Exploring a nanobody interface with a Mor domain protein

The target is a Mor transcription activator domain-containing protein from Sphingomonas: MRTRHAPDLVELIGEAAFVRLAEAFGGTRLYIPSKLDPDHEIVEAVGKDAAILLVERLAPDVIKVPLAREIRARHYRARNWSNARIARALQITESGVEKLFRRVPDDAKSSPQLDMFR

The starting binder is a 122-residue nanobody: QVQLVESGGGLVQAGASLRLSCAASGSTSDFVIHEAGWYRQAPGKQRELVAAIEVVIRITNYADSVKGRFTISRDRAKNMVYLQMNSLKPEDTAVYYCNFYTLLGSEFEDSWGQGTQVTVSS

The predicted pose of the binder on its target:
């Protein structure tokens, strides 16, 4: 059953572009205009291809961009970022980062050496 | 694919400074930089992170061995990244590589320069 009523941004623009959107606009309301100039802040954040998809599928609209801390944390850890660095990026404590990784399902961690984050 | 060109390496004495620069060559493509950084590799060792910057939220990361001596910065308008290297030590001797981690289309990609040699004599 699909229970969500907001657009599924990951499905629409892909996880990579979604991470960029959340980094640039997370926690804010973002206006998606009917036409985007190449210099628009949305294009600068997510790239031309993802911006076109946002316009075609959502415009004109105002969307709430999630902070997406769990997806961002996984992305940063995949780049071998420390808890301290992740905490600074997400604007939470290192303890907050530890709690986020305890909530992440095991299938999001494919390395056996990292199993201690259960 | 983005082509990266490093410059600014050379031979210097301990205690000296160098400034490395990294430029995207032929960069007319619509890529978005997520992270830029400098890595180094000494003979017989693995490539290691020296300094990195995430360009939107401006989070920096430095290897413990270079903290307080090296500073990463960038010129957004020119897609240039710099590494200011102060108080150089012989153990800083390595080939230094520039890296851009970019969103191109729907996927992140790493692009690497060919490297610039830094040699610090005692």
């Amino acid at each position: 059953m699909r229970t969500r009523h907001a657009p599924d941004l990951v499905e629409l623009i892909g996880e990579a572009a979604f991470v960029r959107l959340a980094e640039a606009f997370g926690g804010t309301r973002l206006y998606i205009p009917s036409k985007l100039d190449p210099d628009h802040e949305i294009v600068e954040a997510v790239g031309k291809d993802a911006a076109i998809l946002l316009v075609e599928r959502l415009a004109p609209d105002v969307i709430k961009v999630p902070l997406a801390r769990e997806i961002r944390a996984r992305h940063y850890r995949a780049r071998n970022w420390s808890n301290a660095r992740i905490a600074r990026a997400l604007q939470i404590t290192e303890s907050g980062v530890e709690k986020l990784f305890r909530r992440v399902p095991d299938d999001a961690k494919s390395s056996p050496q990292l199993d201690m984050f259960r | 694919q983005v082509q990266l060109v490093e410059s600014g390496g050379g031979l210097v004495q301990a205690g000296a400074s160098l400034r490395l620069s990294c430029a995207a060559s032929g960069s007319t493509s619509d890529f978005v930089i997520h992270e830029a950084g400098w890595y180094r590799q000494a003979p017989g060792k693995q490539r290691e992170l020296v300094a990195a910057i995430e360009v939107v939220i401006r989070i920096t990361n430095y290897a413990d061995s270079v903290k307080g001596r090296f500073t990463i910065s960038r010129d957004r308008a020119k897609n240039m990244v710099y590494l200011q290297m102060n108080s150089l030590k012989p153990e800083d001797t390595a080939v230094y590589y520039c890296n851009f981690y970019t969103l191109l289309g729907s996927e992140f990609e790493d692009s690497w320069g060919q490297g610039t040699q830094v040699t610090v004599s005692s």

The site is mostly helical, mixing small residues such as Ala16, Ala24 and Ala89 with Glu23, Trp81 and the arginines Arg20, Arg79, Arg85 and Arg88. All structures and binding outcomes here are computed rather than measured. Numbering is sequential along each chain, not by an antibody scheme. Substitutions are always in the nanobody, and each variant is compared with the reference, the best design so far.

Q: Does the Ile59Phe, Tyr101Arg variant show enhanced predicted affinity over the starting design?

A: No, diminished. In the reference, CDR2's Ile59 rests against target Arg88, and CDR3's Tyr101 against target His75 and Arg79. The variant has no reliable pose. Arginine beside Arg79 could be repelled, but the two effects cannot be separated.

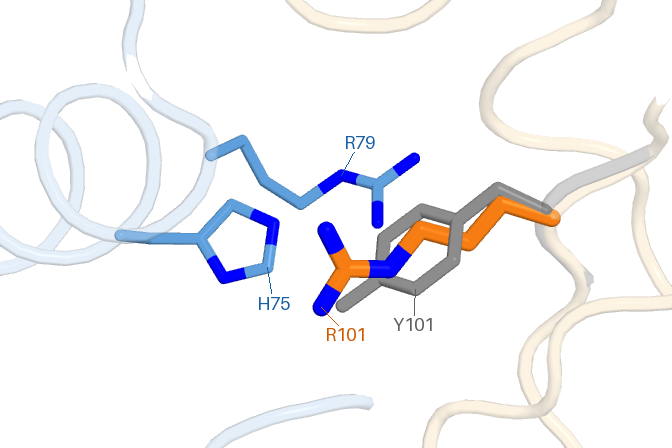
Tyr101Arg laid onto the earlier pose near His75 and Arg79, with the old side chain gray, the new one orange and target residues blue. Dashes in these pictures mark polar contacts in a single prediction; the text follows the consensus of the predictions, so the two can differ.

Q: If only gains in predicted binding count, does Thr60Glu with Tyr101Leu qualify?

A: It doesn't; predicted binding goes down, and the binder cannot be placed confidently. CDR2's Thr60 hydrogen-bonds to target Arg88 through backbone, which glutamate could also offer, so losing the Tyr101 ring is a plausible suspect.

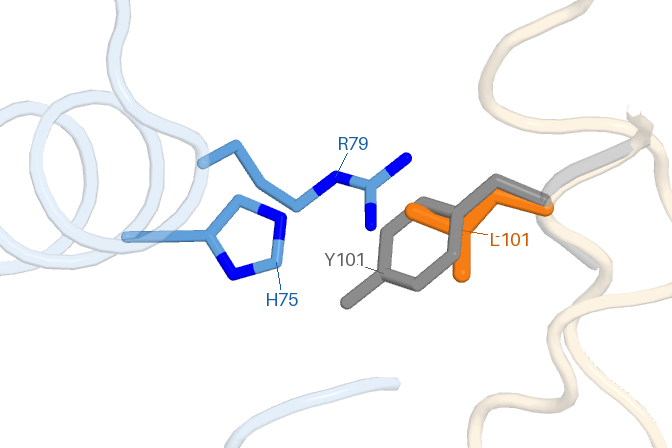
Tyr101Leu laid onto the earlier pose beside target His75 and Arg79.

Q: Do Ile59Leu and Phe108Trp make the modelled association less stable?

A: Yes, less stable. CDR3's Phe108 lies against target Ala16, Arg20 and His75, where tryptophan may be too bulky. With no trustworthy pose and position 59 also changed, that remains a guess.

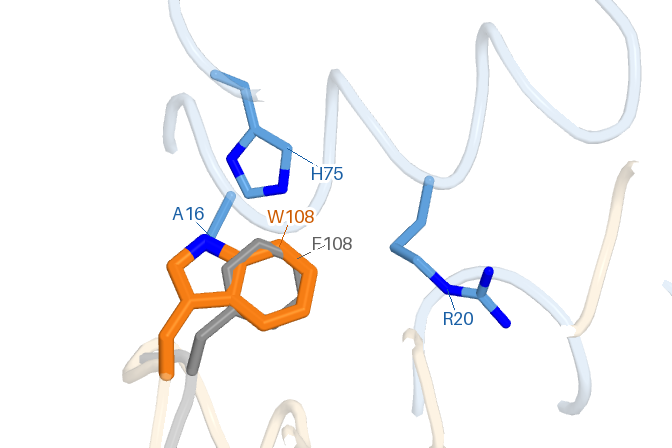
Phe108Trp with target Ala16, Arg20 and His75.

Q: Rank Ile33Tyr against the reference: which is predicted to bind more strongly?

A: Neither; they look equivalent. CDR1's Ile33 only grazes target Arg20, and tyrosine finds no lasting partner. The binder's Val56 also loses Arg20, at no evident cost.

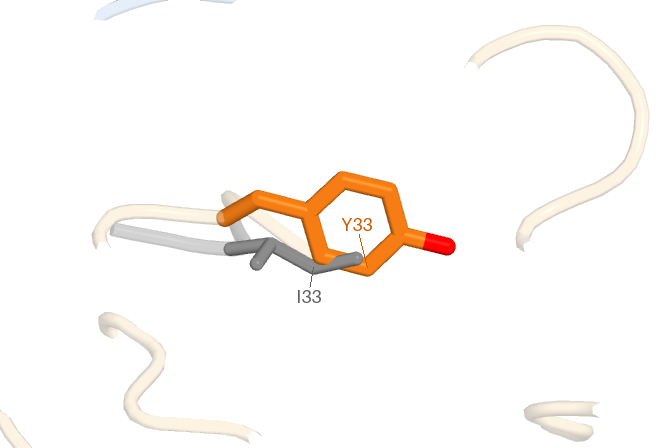
Ile33Tyr, with no target residue close enough to draw.

Q: Is affinity predicted to be enhanced by Tyr101Ile with Asp110Phe?

A: No, diminished, with no dependable pose. CDR3's Asp110 forms a salt bridge with target Arg79, which Tyr101 also touches. Removing both the charge and the tyrosine ring probably leaves that arginine poorly matched.

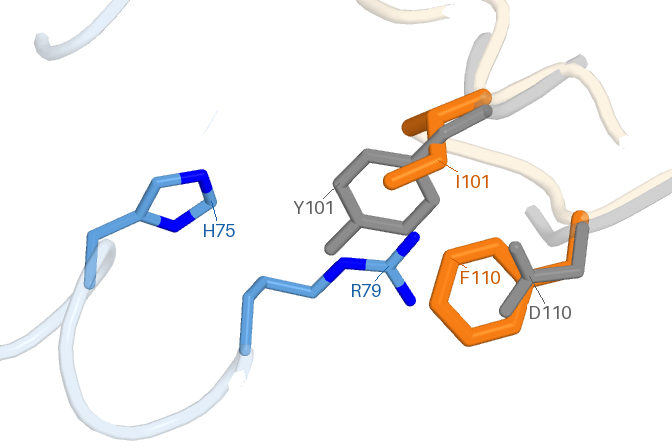
Tyr101Ile and Asp110Phe laid onto the earlier pose near target His75 and Arg79.

Q: Does Gly105Tyr qualify as an improvement in predicted binding?

A: It doesn't; predicted binding is flat. Glycine and tyrosine alike merely brush target Asp49, suggesting that this CDR3 position lies at the rim.

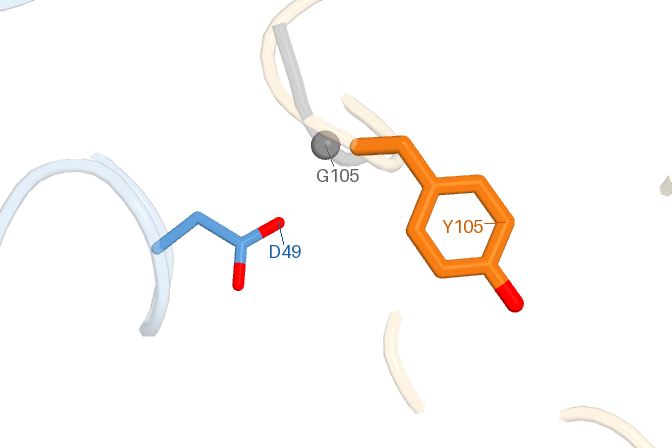
Gly105Tyr near target Asp49.

Q: Does Ile57Leu destabilize the modelled complex?

A: No, it becomes far more stable, and this variant is the new reference. In CDR2, Ile57 contacts target Ala89, while leucine reaches Arg85 and Arg88 as well. Branching farther from the backbone may suit the arginines' greasy stems. The pose shifts: binder Val56 trades target Arg20 for Ala89, Phe108 gains target Val19, Ile59 eases off Arg88, and Glu35 loses its salt bridge to Arg85.

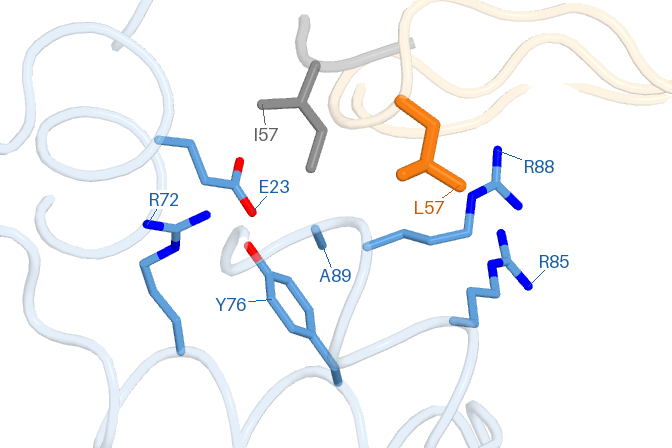
Ile57Leu among target residues including Arg85, Arg88 and Ala89.

Q: Which should bind more strongly in the prediction, Ser106Thr with Phe108Ile or the reference?

A: The reference. Phe108 spans target Ala16, Val19, Arg20 and His75, but isoleucine keeps only Ala16. Position 106 in CDR3 stays marginal. The binder also moves, its His34 switching hydrogen bonds from target Glu23 to Arg20, so lost packing may be only part of the cause.

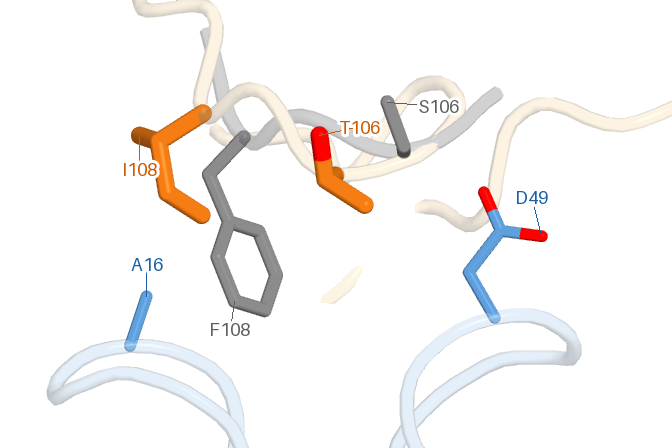
Ser106Thr and Phe108Ile near target Ala16 and Asp49, with the old binder laid onto the new pose.

Q: Do Tyr101Leu and Phe108Met enhance computed affinity?

A: No, it is greatly diminished. Leucine keeps target Arg79 but loses the tyrosine's packing and hydrogen bond with His75, while methionine retains only target Ala16. The pose changes, and binder His34 leaves target Glu23. Together these losses probably outweigh the new CDR2 contacts.

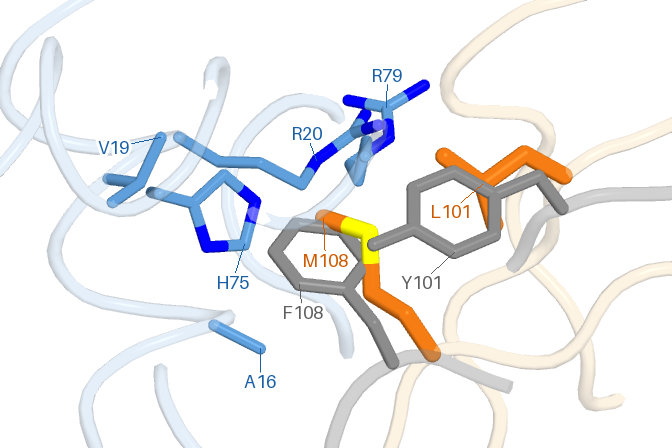
Tyr101Leu and Phe108Met with target Ala16, Val19, Arg20, His75 and Arg79.

Q: Does Ile59Leu alone make the cut for better predicted binding?

A: It doesn't; predicted binding goes down. Leucine settles against target Arg88 and Ala89, where isoleucine only skimmed Arg88. However, the pose shifts, binder Val56 and Leu57 lose those same partners, and binder Glu54 nears the like-charged target Glu23. The local gain may come at its neighbours' expense.

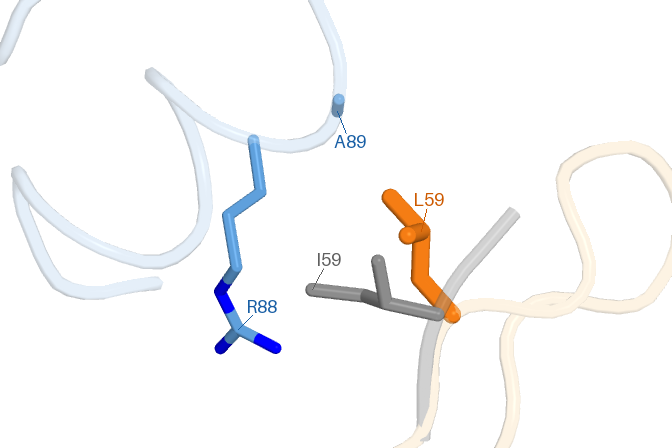
Ile59Leu beside target Arg88 and Ala89, with the old binder laid onto the new pose.

Q: Is the modelled association less stable with His34Asn and Phe108Asn?

A: No, it is more stable, and both substitutions carry forward. In CDR1, His34 hydrogen-bonds to target Glu23, whereas asparagine bonds to and packs against Arg20. Asn108 gives up most of the ring's contacts. As the binder repositions, its Glu35 regains target Arg85, and its Asp30 moves away from the like-charged target Asp49. These changes may help, but they also occur in the Ser106Thr, Phe108Ile variant, so they cannot fully explain the gain.

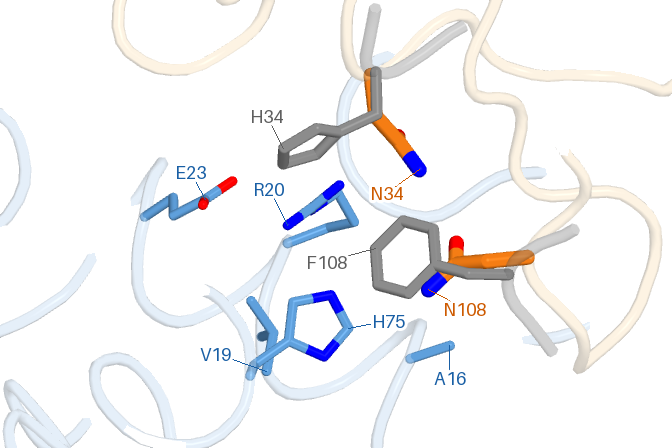
His34Asn and Phe108Asn with target Ala16, Val19, Arg20, Glu23 and His75.

Q: Rank Val56Ile with Ile59Leu against the reference: which has stronger predicted binding?

A: The variant appears stronger and becomes the reference. In CDR2, Val56 touches target Glu23 and Ala24, and the longer isoleucine adds Arg20 and Ala45. Leu59 turns glancing contact with target Arg88 and Ala89 into proper packing. Since Ile59Leu alone hurt earlier, either its context matters or Ile56 compensates.

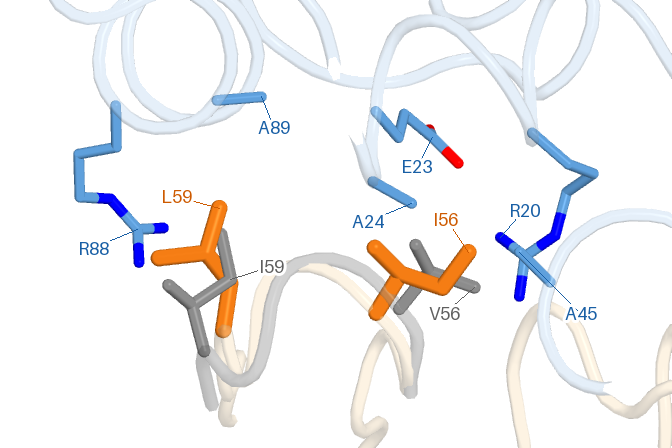
Val56Ile and Ile59Leu with target Arg20, Glu23, Ala24, Ala45, Arg88 and Ala89.

Q: Does the Asn34Ser, Leu103Tyr variant show enhanced predicted affinity?

A: No, diminished. Serine, perhaps too short, loses the asparagine's hold on target Arg20. CDR3's Leu103 fits against target Ala16, Ala17 and Val46, whereas tyrosine swaps the latter two for Arg20. Either loss could be responsible.

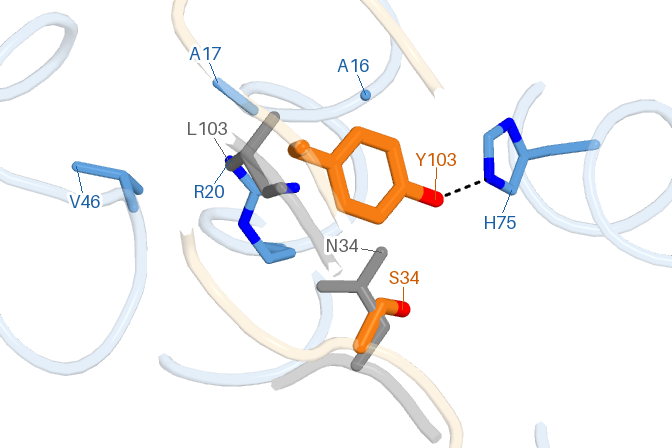
Asn34Ser and Leu103Tyr near target Ala16, Ala17, Arg20 and Val46.

Q: Would Ile56His with Leu57Lys qualify on improved predicted binding?

A: It wouldn't; predicted binding falls sharply, and no convincing pose emerges. Ile56 and Leu57 cover target Ala24, Ala45 and Ala89 and lean on Glu23. Polar replacements probably suit those alanines poorly, and lysine brings positive charge to an arginine-rich surface.

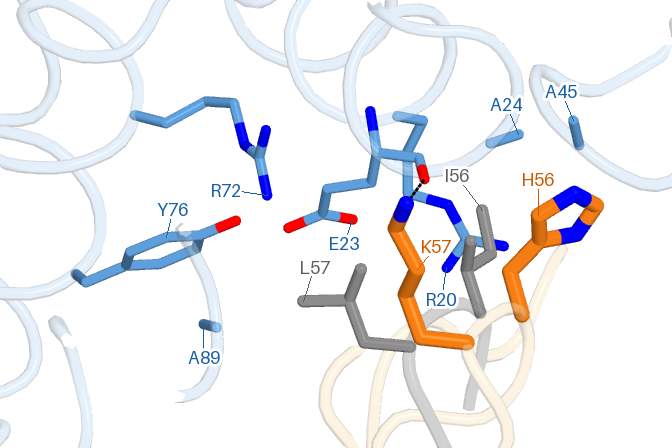
Ile56His and Leu57Lys among target residues including Glu23, Ala24, Ala45 and Ala89.

Q: Do Ile33Leu and Tyr101Phe make the computed association less stable?

A: No, stability is about the same, so the reference stays. Position 33 loses a backbone hydrogen bond to target Arg20, while binder Asp30 gains a salt bridge to target Lys48. Phenylalanine keeps target Arg79 and adds His75, suggesting that the ring matters more than the hydroxyl.

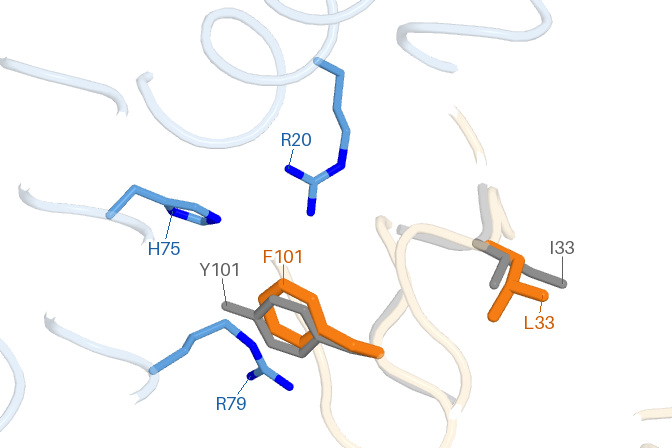
Ile33Leu and Tyr101Phe with target Arg20, His75 and Arg79.

Q: Between the reference and Glu35Lys with Gly105Ala, which is predicted to bind more strongly?

A: The reference, by a wide margin; the variant has no credible pose. CDR1's Glu35 forms salt bridges with target Arg79 and Arg85, which would repel lysine. Position 105 tolerated tyrosine earlier, making charge reversal the likelier cause.

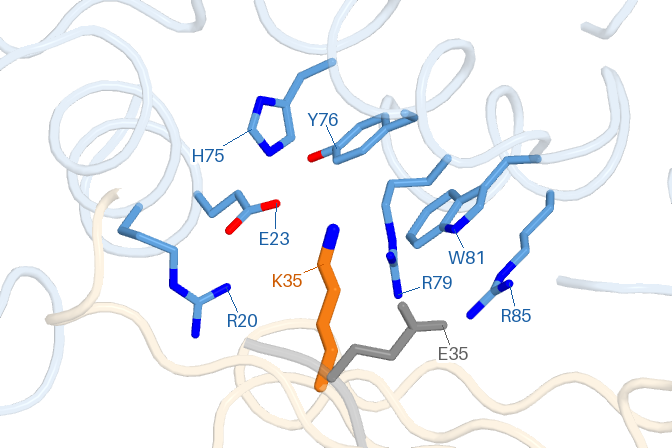
Glu35Lys laid onto the earlier pose among target residues including Arg79, Trp81 and Arg85.

Q: Is predicted affinity enhanced by Glu54Ala with Thr60Ile?

A: Yes, enhanced, and the variant becomes the reference. CDR2's Glu54 contacts target Trp81 but sits near the negative Glu23. Alanine keeps that contact without the charge. Ile60 loses the backbone hydrogen bond to target Arg88 and barely reaches it, so relief of repulsion is the more plausible explanation, though neither substitution is tested alone.

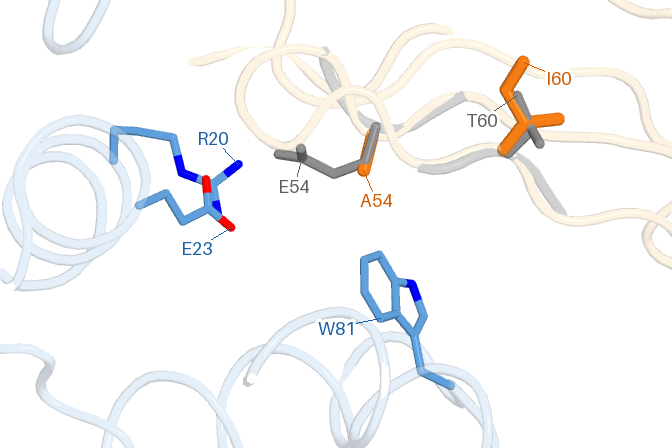
Glu54Ala and Thr60Ile with target Arg20, Glu23 and Trp81.

Q: Do Leu103Trp and Glu107Phe qualify as a gain in predicted binding?

A: They don't; predicted binding drops steeply. Tryptophan keeps target Ala16 and Ala17, adds Arg20, and exchanges packing on Val46 for a hydrogen bond to its backbone. In CDR3, Glu107 grazes target Ala16, while phenylalanine has no steady partner. These contacts do not explain so large a drop.

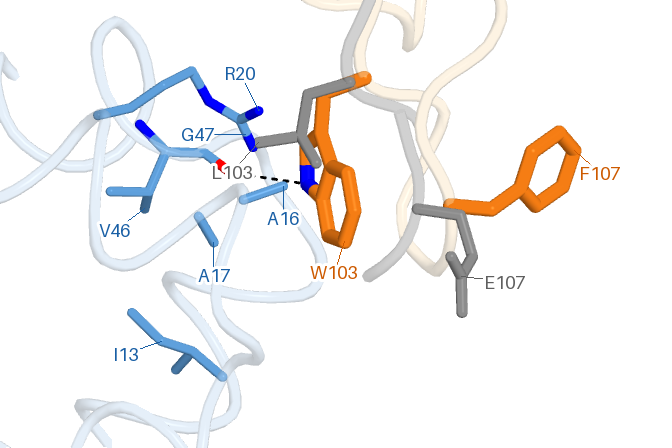
Leu103Trp and Glu107Phe near target residues including Ala16, Ala17, Arg20 and Val46.

The best design overall carries His34Asn, Glu54Ala, Val56Ile, Ile57Leu, Ile59Leu, Thr60Ile and Phe108Asn. It is predicted to bind far better than the start, with a confidently modelled interface.

Its sequence is: QVQLVESGGGLVQAGASLRLSCAASGSTSDFVINEAGWYRQAPGKQRELVAAIAVILRLINYADSVKGRFTISRDRAKNMVYLQMNSLKPEDTAVYYCNFYTLLGSENEDSWGQGTQVTVSS

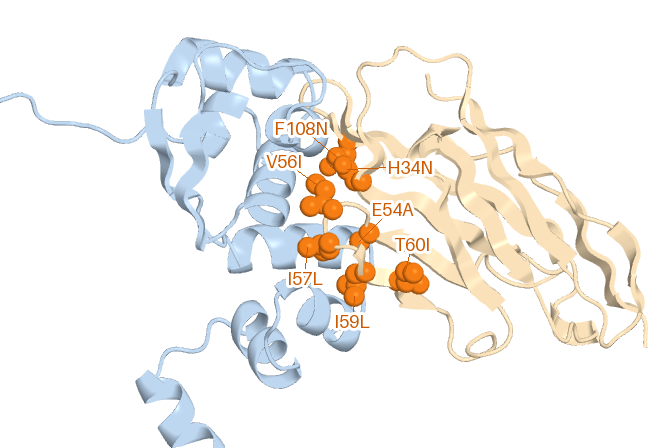
The final complex, with the target pale blue, the binder pale orange and the substituted side chains as orange spheres.

The predictions favor an aliphatic CDR2 patch: Ile56 against target Ala24 and Ala45, Leu57 against Glu23 and Ala89 and, in this company, Leu59 against Arg88 and Ala89. Only Ile57Leu is shown to help on its own. They also favor acidic binder residues facing the target's positive charges, with Glu35 at Arg79 and Arg85, Asp110 at Arg79, and Asp30 at Lys48. Elsewhere, the preferred binder has an aromatic ring at 101 against target Arg79, Leu103 on target Ala16, Ala17 and Val46, Asn34 at target Arg20 paired with Asn108, and a small neutral residue at 54 beside target Trp81.

On evidence mostly from paired substitutions, the predictions argue against positive charge near the target's arginines, negative charge beside its Glu23, polar residues at binder positions 56 and 57, and bulky rings at 103. Extra bulk at binder positions 33 and 105 brings no predicted benefit.